Biochemist: The target is glutamyl-tRNA amidotransferase: MTILDRLNADLKTAMRSRDAERLSTLRMAISAMTYRRIERNEQLSEEDQADVLRKQVKQRDDAIEEFTKGGRPELAAKELREREILSTYLPAELTPEELRAQVHQMLAPLGQPLAFGAAMKAVMAQLKDRASGKAIQEAVREALAAKQA

The starting design is a 93-residue minibinder: MDEIEKAFALLRALEEAEAFFRAARGELSPRERSRLLSELRELLRIVNKSFGGRFTEEDRRRLREHRDRLAELMGDDPHGRRVVRYFDAFLDQ

Backbone model:
């Protein structure tokens, strides 16, 4: 079952429950995928569908920051709720504990000395879609410090 | 047809029009592609309105005009016939 198939099924549920915010959010996501299909004139792979959703999530993250800085917390909260809805269709983000463990495992076989930039490049190649860049950066720094100890 | 199934009829019409656009990708002139793209974008706006807002008599009139333009663009293609059928299902015709 593709991401798009799940979005369409949940759209029916949102209609039956009269969940207007979820309905609007799912329609926006489906519309973004439709626009991408039309522009590329081809069907979207599962990864293409995930990429569309990631862009939609990023747009909400940017809006949350903007409304928060602008003193509009009610608008930021709305964007956060939409972001949370969209995120359920993507692979779950790693917890801090899971992230630290995976970074440690990825860096363990690499020799020393290991420069921060090289470590970041290796970890970002695998985990950029599973955690924020800030979280990854912190986990890499911790893992490199542990290797030196 | 229940209200949920009617709401999804326009989504199915959009999917059929997309399938036509994809199947015809090398056969359409740039002008034809531009026209079809414009119609697909308008259909997408109408679909979204059918889920989120009140659908007025003006909206229904515009939808009928849109159906006719899409049918003209698609000619006798099976996708075009299905598009018209789905539009008519939404319009209770």
């Amino acid at each position: 079952m593709t991401i798009l198939d799940r979005l369409n099924a949940d759209l029916k549920t949102a209609m039956r429950s009269r969940d207007a915010e979820r309905l609007s959010t799912l329609r926006m996501a489906i519309s973004a995928m439709t626009y991408r299909r039309i522009e590329r004139n081809e069907q979207l792979s599962e990864e293409d569908q995930a990429d569309v959703l990631r862009k939609q999530v990023k747009q909400r993250d940017d809006a949350i920051e903007e409304f928060t800085k602008g003193g509009r917390p009610e608008l930021a909260a709305k964007e956060l709720r939409e972001r949370e809805i969209l995120s359920t269709y993507l692979p779950a983000e790693l917890t801090p504990e899971e992230l630290r463990a995976q970074v440690h495992q990825m860096l363990a076989p690499l020799g020393q000395p290991l420069a921060f930039g090289a470590a970041m490049k290796a970890v970002m190649a695998q985990l950029k879609d599973r955690a924020s860049g800030k979280a990854i950066q912190e986990a890499v720094r911790e893992a490199l410090a542990a290797k030196q100890a | 047809m229940d209200e949920i199934e009617k709401a999804f009829a326009l989504l199915r019409a959009l999917e059929e029009a997309e399938a036509f656009f994809r199947a015809a990708r090398g056969e359409l002139s740039p002008r034809e592609r531009s026209r079809l793209l414009s119609e697909l974008r308008e259909l997408l706006r109408i679909v979204n309105k059918s889920f989120g807002g009140r659908f007025t008599e003006e909206d229904r009139r515009r939808l009928r005009e849109h159906r006719d333009r899409l049918a003209e663009l698609m000619g006798d293609d099976p996708h075009g016939r299905r598009v018209v059928r789905y539009f008519d299902a939404f319009l209770d015709q």

Where does it sit?

Structural biologist: Its first two helices cover a mostly helical site, running from target Leu11 and Met15 past Arg27 and Ile38 to a loop at Asn41. All structures and binding changes here are computed, not measured.

Biochemist: The first round is E18P+L37F+N48R. Binder Glu18 forms a salt bridge with target Arg37, Leu37 touches target Ile38, and Asn48 hydrogen-bonds to target Ser31. Is this a gain-of-binding variant?

Structural biologist: No, predicted binding drops sharply, and no reliable complex emerges. Proline may disrupt helix 1, or the larger residues may crowd the interface.

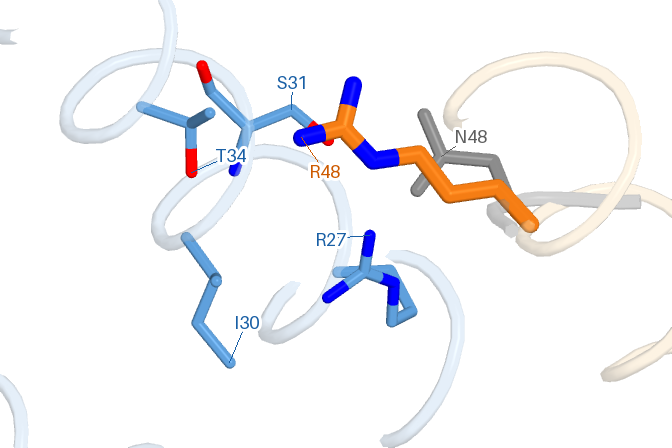
N48R overlaid on the earlier pose, with the old side chain gray, the new one orange, and target Arg27, Ile30, Ser31 and Thr34 blue. Each close-up shows one of several predicted models, with close polar atoms joined by dashes; the description keeps to bonds found in a majority of the models.

Biochemist: Binder Phe21 contacts target Ile38 and Asn41, Arg33 grazes target Asn41, and Leu44 meets target Ser31 and Thr34. Does F21Y+R33T+L44T compromise recognition?

Structural biologist: Yes, severely, in a prediction that cannot place the binder with confidence. Threonine may weaken both packing and helix 2, though no change is isolated.

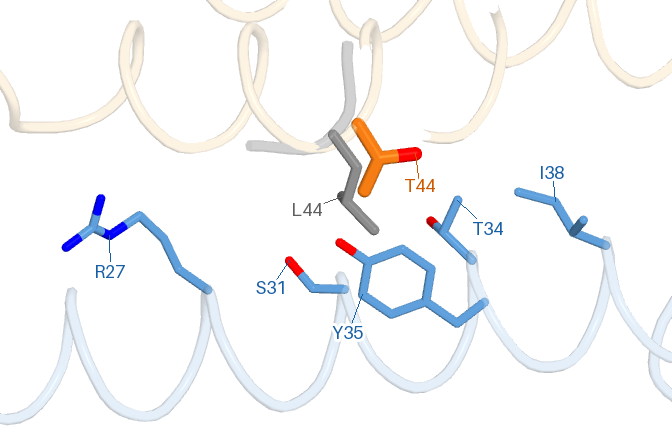
L44T with target Arg27, Ser31, Thr34, Tyr35 and Ile38.

Biochemist: I need something at least as good as the incumbent. Does E18M, replacing the partner of target Arg37, clear that bar?

Structural biologist: Yes, it is predicted to surpass it and becomes the incumbent. Met18 lies against target Thr34, Arg37 and Ile38, while binder Leu14 leaves target Thr34. Broad nonpolar packing apparently outweighs the salt bridge.

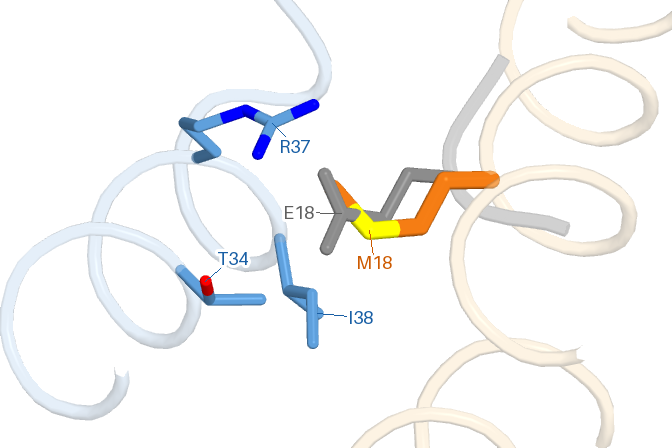
E18M with target Thr34, Arg37 and Ile38.

Biochemist: N48D alters the hydrogen-bond partner of target Ser31. Does it count as a gain?

Structural biologist: Yes, modelled binding improves, and it is kept. Asp48 retains the bond, and its negative charge may suit nearby target Arg27.

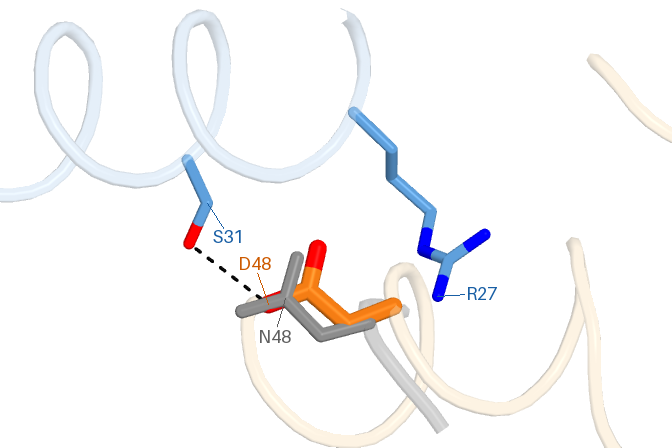
N48D with target Arg27 and Ser31.

Biochemist: Does L37F alone, enlarging a leucine that rests on target Ile38, compromise recognition?

Structural biologist: Yes, predicted recognition is far worse, with no dependable pose. The rigid ring probably lacks room, which could also explain the first round.

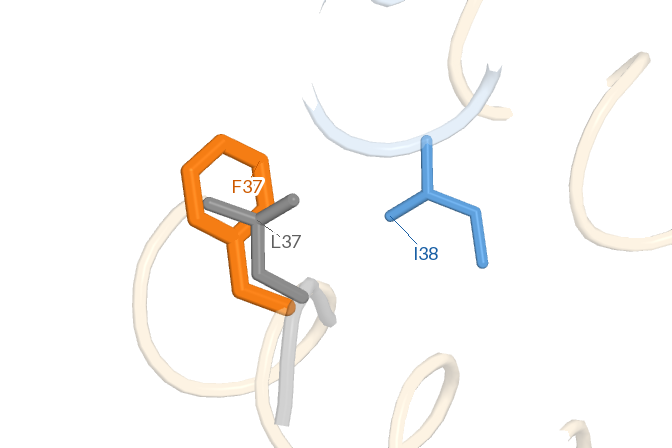
L37F overlaid on the earlier pose, with target Ile38.

Biochemist: Binder Glu15 pairs with target Arg37, Leu40 touches target Ile38, and Leu44 spans target Ser31, Thr34, Tyr35 and Ile38. Does E15D+L40F+L44F at least match the incumbent?

Structural biologist: No, it is predicted to fall far short, without a convincing complex. Two rings may overfill the space around target Ile38, although the shorter aspartate could contribute.

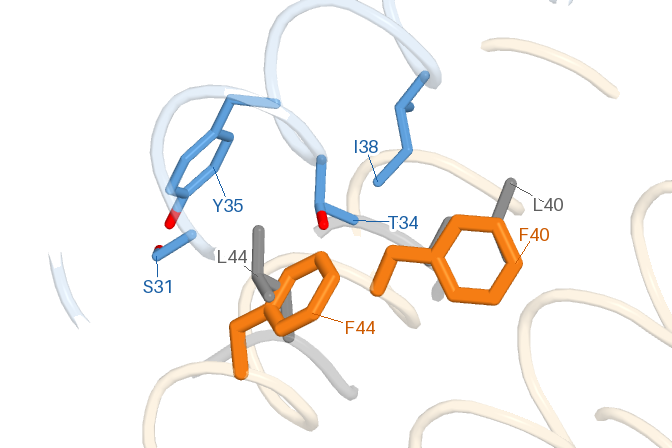
L44F and L40F overlaid on the earlier pose, with target Ser31, Thr34, Tyr35 and Ile38.

Biochemist: E15L+R22L+R25K replaces that same glutamate and two arginines that hydrogen-bond with target Asn41. Does it gain binding?

Structural biologist: No, the computed loss is large, and the binder sits differently. Leu15 only brushes the target, Leu22 meets target Tyr35, and Lys25 meets target Ile38. The former polar contacts may have set the orientation.

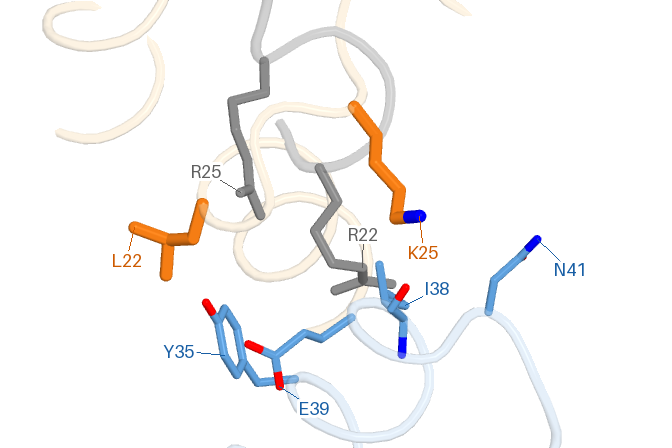
R22L and R25K, the old binder overlaid on the new pose, with target Tyr35, Ile38, Glu39 and Asn41.

Biochemist: Binder Ala7 touches target Met15, Leu37 touches target Ile38, and Phe51 covers target Leu11, Met15 and Arg27. Does A7I+L37V+F51I compromise recognition?

Structural biologist: No, predicted recognition improves, and all three carry forward. Ile7 keeps its contact, Val37 scarcely reaches target Ile38, and Ile51 trades target Met15 for Leu23. Binder Glu5 gains salt bridges to target Lys12 and Arg16, while binder Asp48 loses its bond to target Ser31. Repacking may help, but no single change can take the credit.

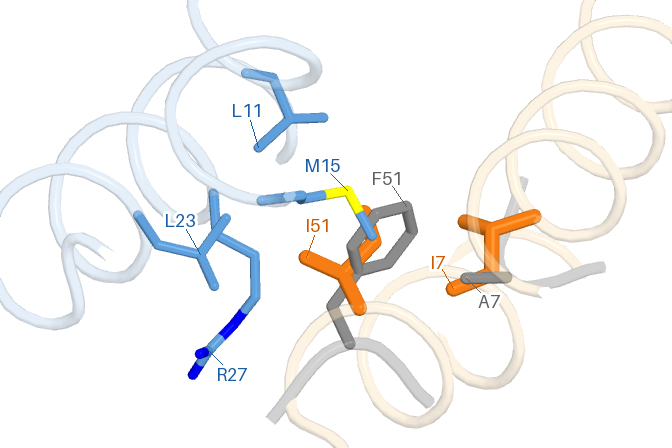
F51I and A7I with target Leu11, Met15, Leu23 and Arg27.

Biochemist: Binder Ile4 lies against target Met15 and Arg16, Glu5 makes those bridges, and Arg22 contacts the target loop near positively charged Arg37. Does I4T+E5Q+R22E clear the incumbent's bar?

Structural biologist: No, it falls far below in the prediction. Glu22 pairs with target Arg37, but Thr4 loses target Arg16, Gln5 has no lasting contact, and the hydrogen bonds to target Asn41 disappear. Those losses plausibly outweigh the relief of charge repulsion.

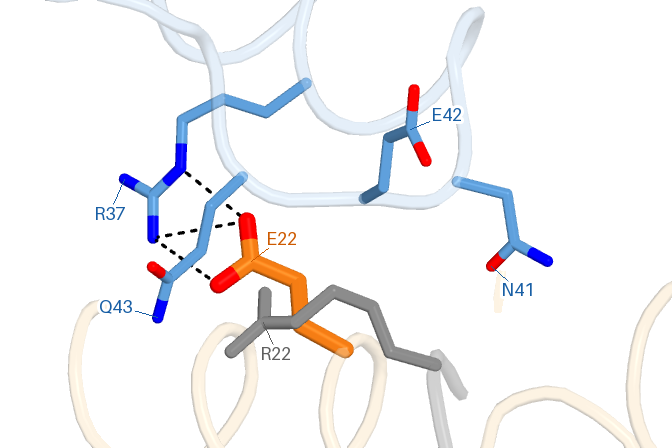
R22E with target Arg37, Asn41, Glu42 and Gln43.

Biochemist: E15N neutralizes the glutamate paired with target Arg37. Is it a gain-of-binding variant?

Structural biologist: No, predicted binding is about the same, so the incumbent stays. Asn15 hydrogen-bonds to that arginine, apparently an adequate substitute.

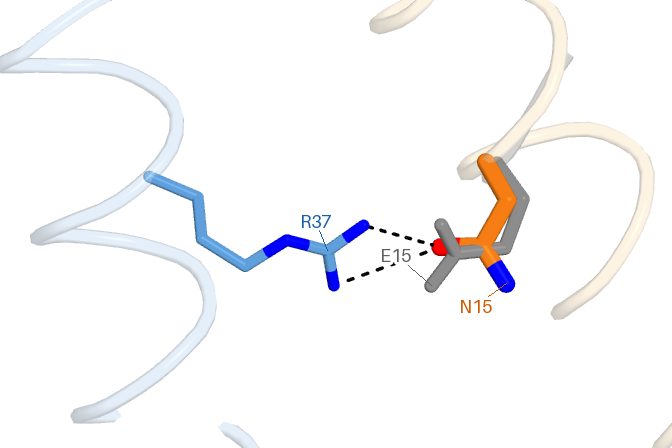
E15N with target Arg37.

Biochemist: Does I7V, trimming a side chain on target Met15, compromise recognition?

Structural biologist: No, modelled recognition is essentially unaffected, and Ile7 stays. Valine makes the same contact, so the extra carbon seems dispensable.

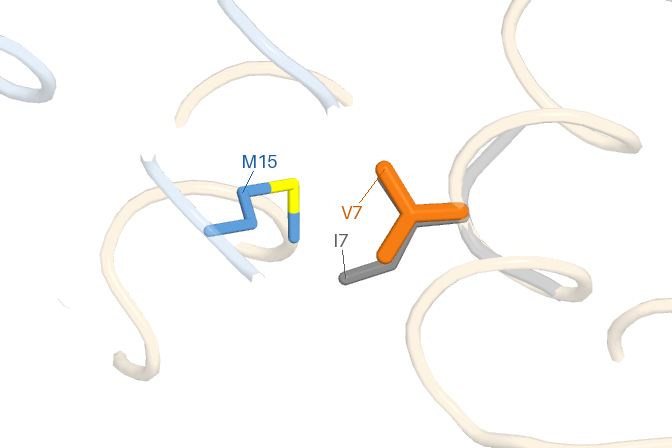
I7V with target Met15.

Biochemist: I4E puts a charge where isoleucine meets target Met15 and Arg16. Is it at least as good as the incumbent?

Structural biologist: No, it is predicted to fall short. Glu4 touches both, but binder Glu5 loses its salt bridges and Ile51 leaves target Leu11. A charged group may sit poorly against methionine and disturb its neighbours.

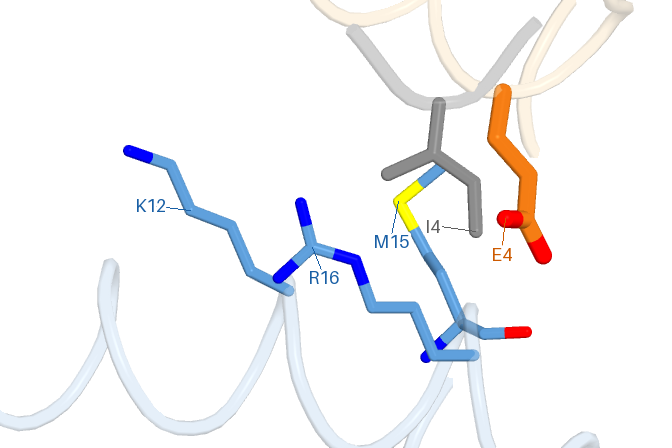
I4E with target Lys12, Met15 and Arg16.

Biochemist: Binder Met18 and Leu40 both contact target Ile38, while Ile51 meets target Leu11, Leu23 and Arg27. Should M18S+L40M+I51Y be considered a gain?

Structural biologist: No, expected binding falls steeply, and the placement is uncertain. Serine probably gives up methionine's packing, and tyrosine may bury a hydroxyl, but their effects cannot be separated.

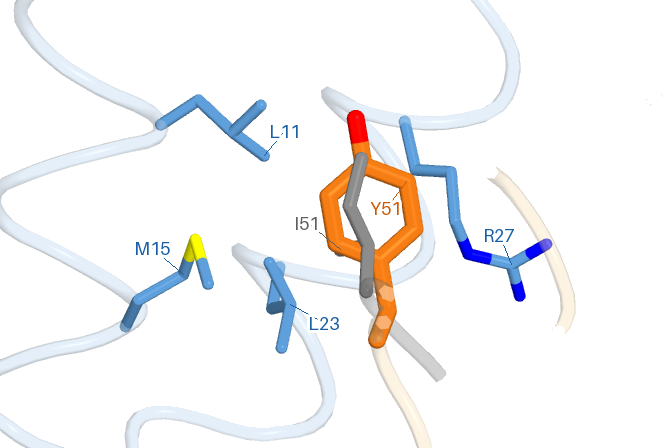
I51Y with target Leu11, Met15, Leu23 and Arg27.

Biochemist: Binder Leu40 rests on target Ile38, and Asp48 now pairs with target Arg27, which binder Gly52 grazes. Does L40Y+D48L+G52R compromise recognition?

Structural biologist: Yes, the predicted damage is large, leaving no trustworthy pose. Removing an acid and adding a positive charge beside target Arg27 is likely unfavorable, and tyrosine may add crowding.

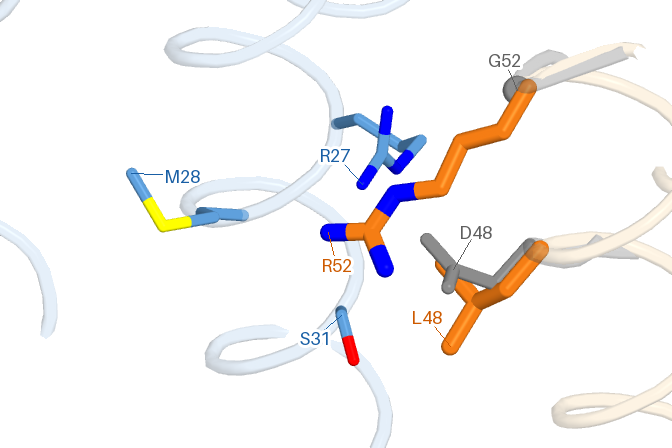
G52R and D48L overlaid on the earlier pose, with target Arg27, Met28 and Ser31.

Biochemist: Binder Leu11 only skims the target's own Leu11, binder Glu39 has no stable contact, and Ile51 still meets target Leu11, Leu23 and Arg27. Does L11D+E39M+I51F clear the bar?

Structural biologist: Yes, it surpasses the incumbent in predicted binding and replaces it. Asp11 forms a salt bridge with target Arg27, Phe51 regains target Met15, and Met39 stays off the interface. Binder Asp48 recovers its bond to target Ser31, though Glu5 loses target Lys12. The new charge pair is a plausible cause, but is not tested alone.

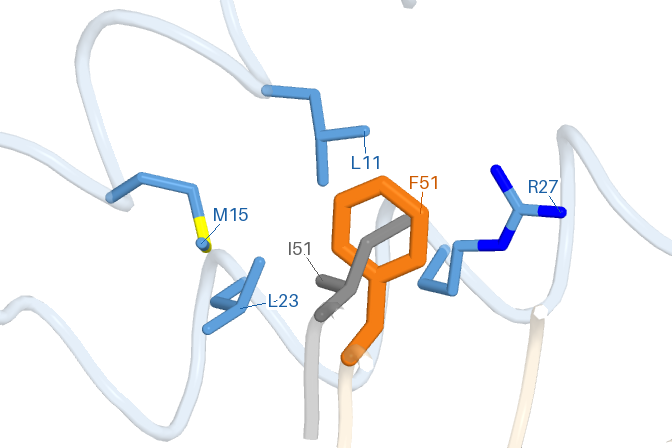
I51F with target Leu11, Met15, Leu23 and Arg27.

Biochemist: Binder Phe8 covers target Leu11, Lys12 and Met15, Glu15 pairs with target Arg37, and Leu40 touches target Ile38. Does F8V+E15K+L40K gain binding?

Structural biologist: No, it loses heavily in the prediction and adopts another pose. Val8 lands on target Tyr35, and neither lysine finds a steady partner. Lost nonpolar packing and repulsion from target Arg37 may both contribute.

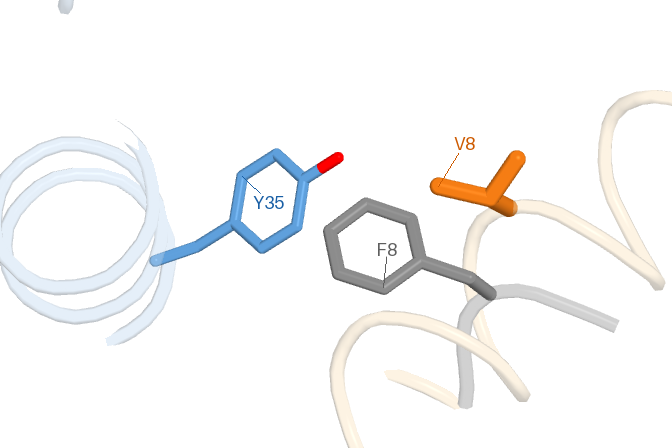
F8V, the old binder overlaid on the new pose, with target Tyr35.

Biochemist: Which design is best overall?

Structural biologist: The one carrying A7I+L11D+E18M+L37V+E39M+N48D, with Phe51 restored. Its predicted binding is far better than the starting design's, and its interface is modelled with confidence.

Its sequence is: MDEIEKIFALDRALEEAMAFFRAARGELSPRERSRLVSMLRELLRIVDKSFGGRFTEEDRRRLREHRDRLAELMGDDPHGRRVVRYFDAFLDQ

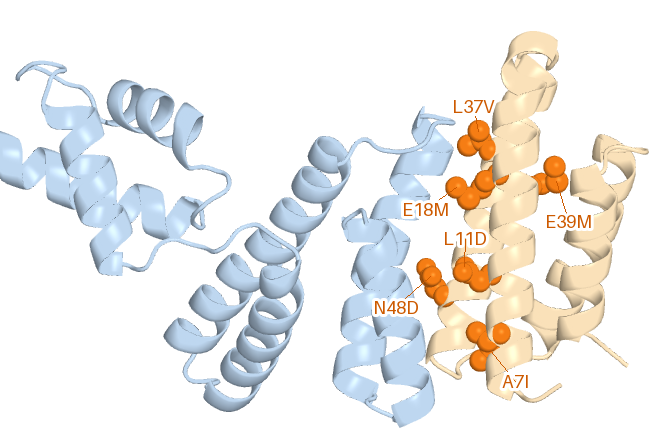
The whole final complex, with the target pale blue, the binder pale orange, and side chains that differ from the start as orange spheres.

Biochemist: What does this target want from a binder?

Structural biologist: The predictions favor two nonpolar patches. Binder Ile4, Phe8 and Phe51 gather around target Met15, with isoleucine also workable at 51. Binder Met18, Leu40 and Leu44 surround target Ile38, where aliphatic side chains appear to fit best.

They also favor acidic or polar partners for the target's arginines: binder Asp11 and Asp48 for target Arg27, and glutamate or asparagine at binder position 15 for target Arg37. Binder Arg22 and Arg25 hydrogen-bond to the target loop at Asn41.

Single changes support Met18 and Asp48, and argue against phenylalanine at binder position 37 or glutamate at 4. Combined changes suggest, less firmly, avoiding rings at 40 and 44, proline or serine at 18, added positive charge near the target's arginines, and loss of the loop hydrogen bonds.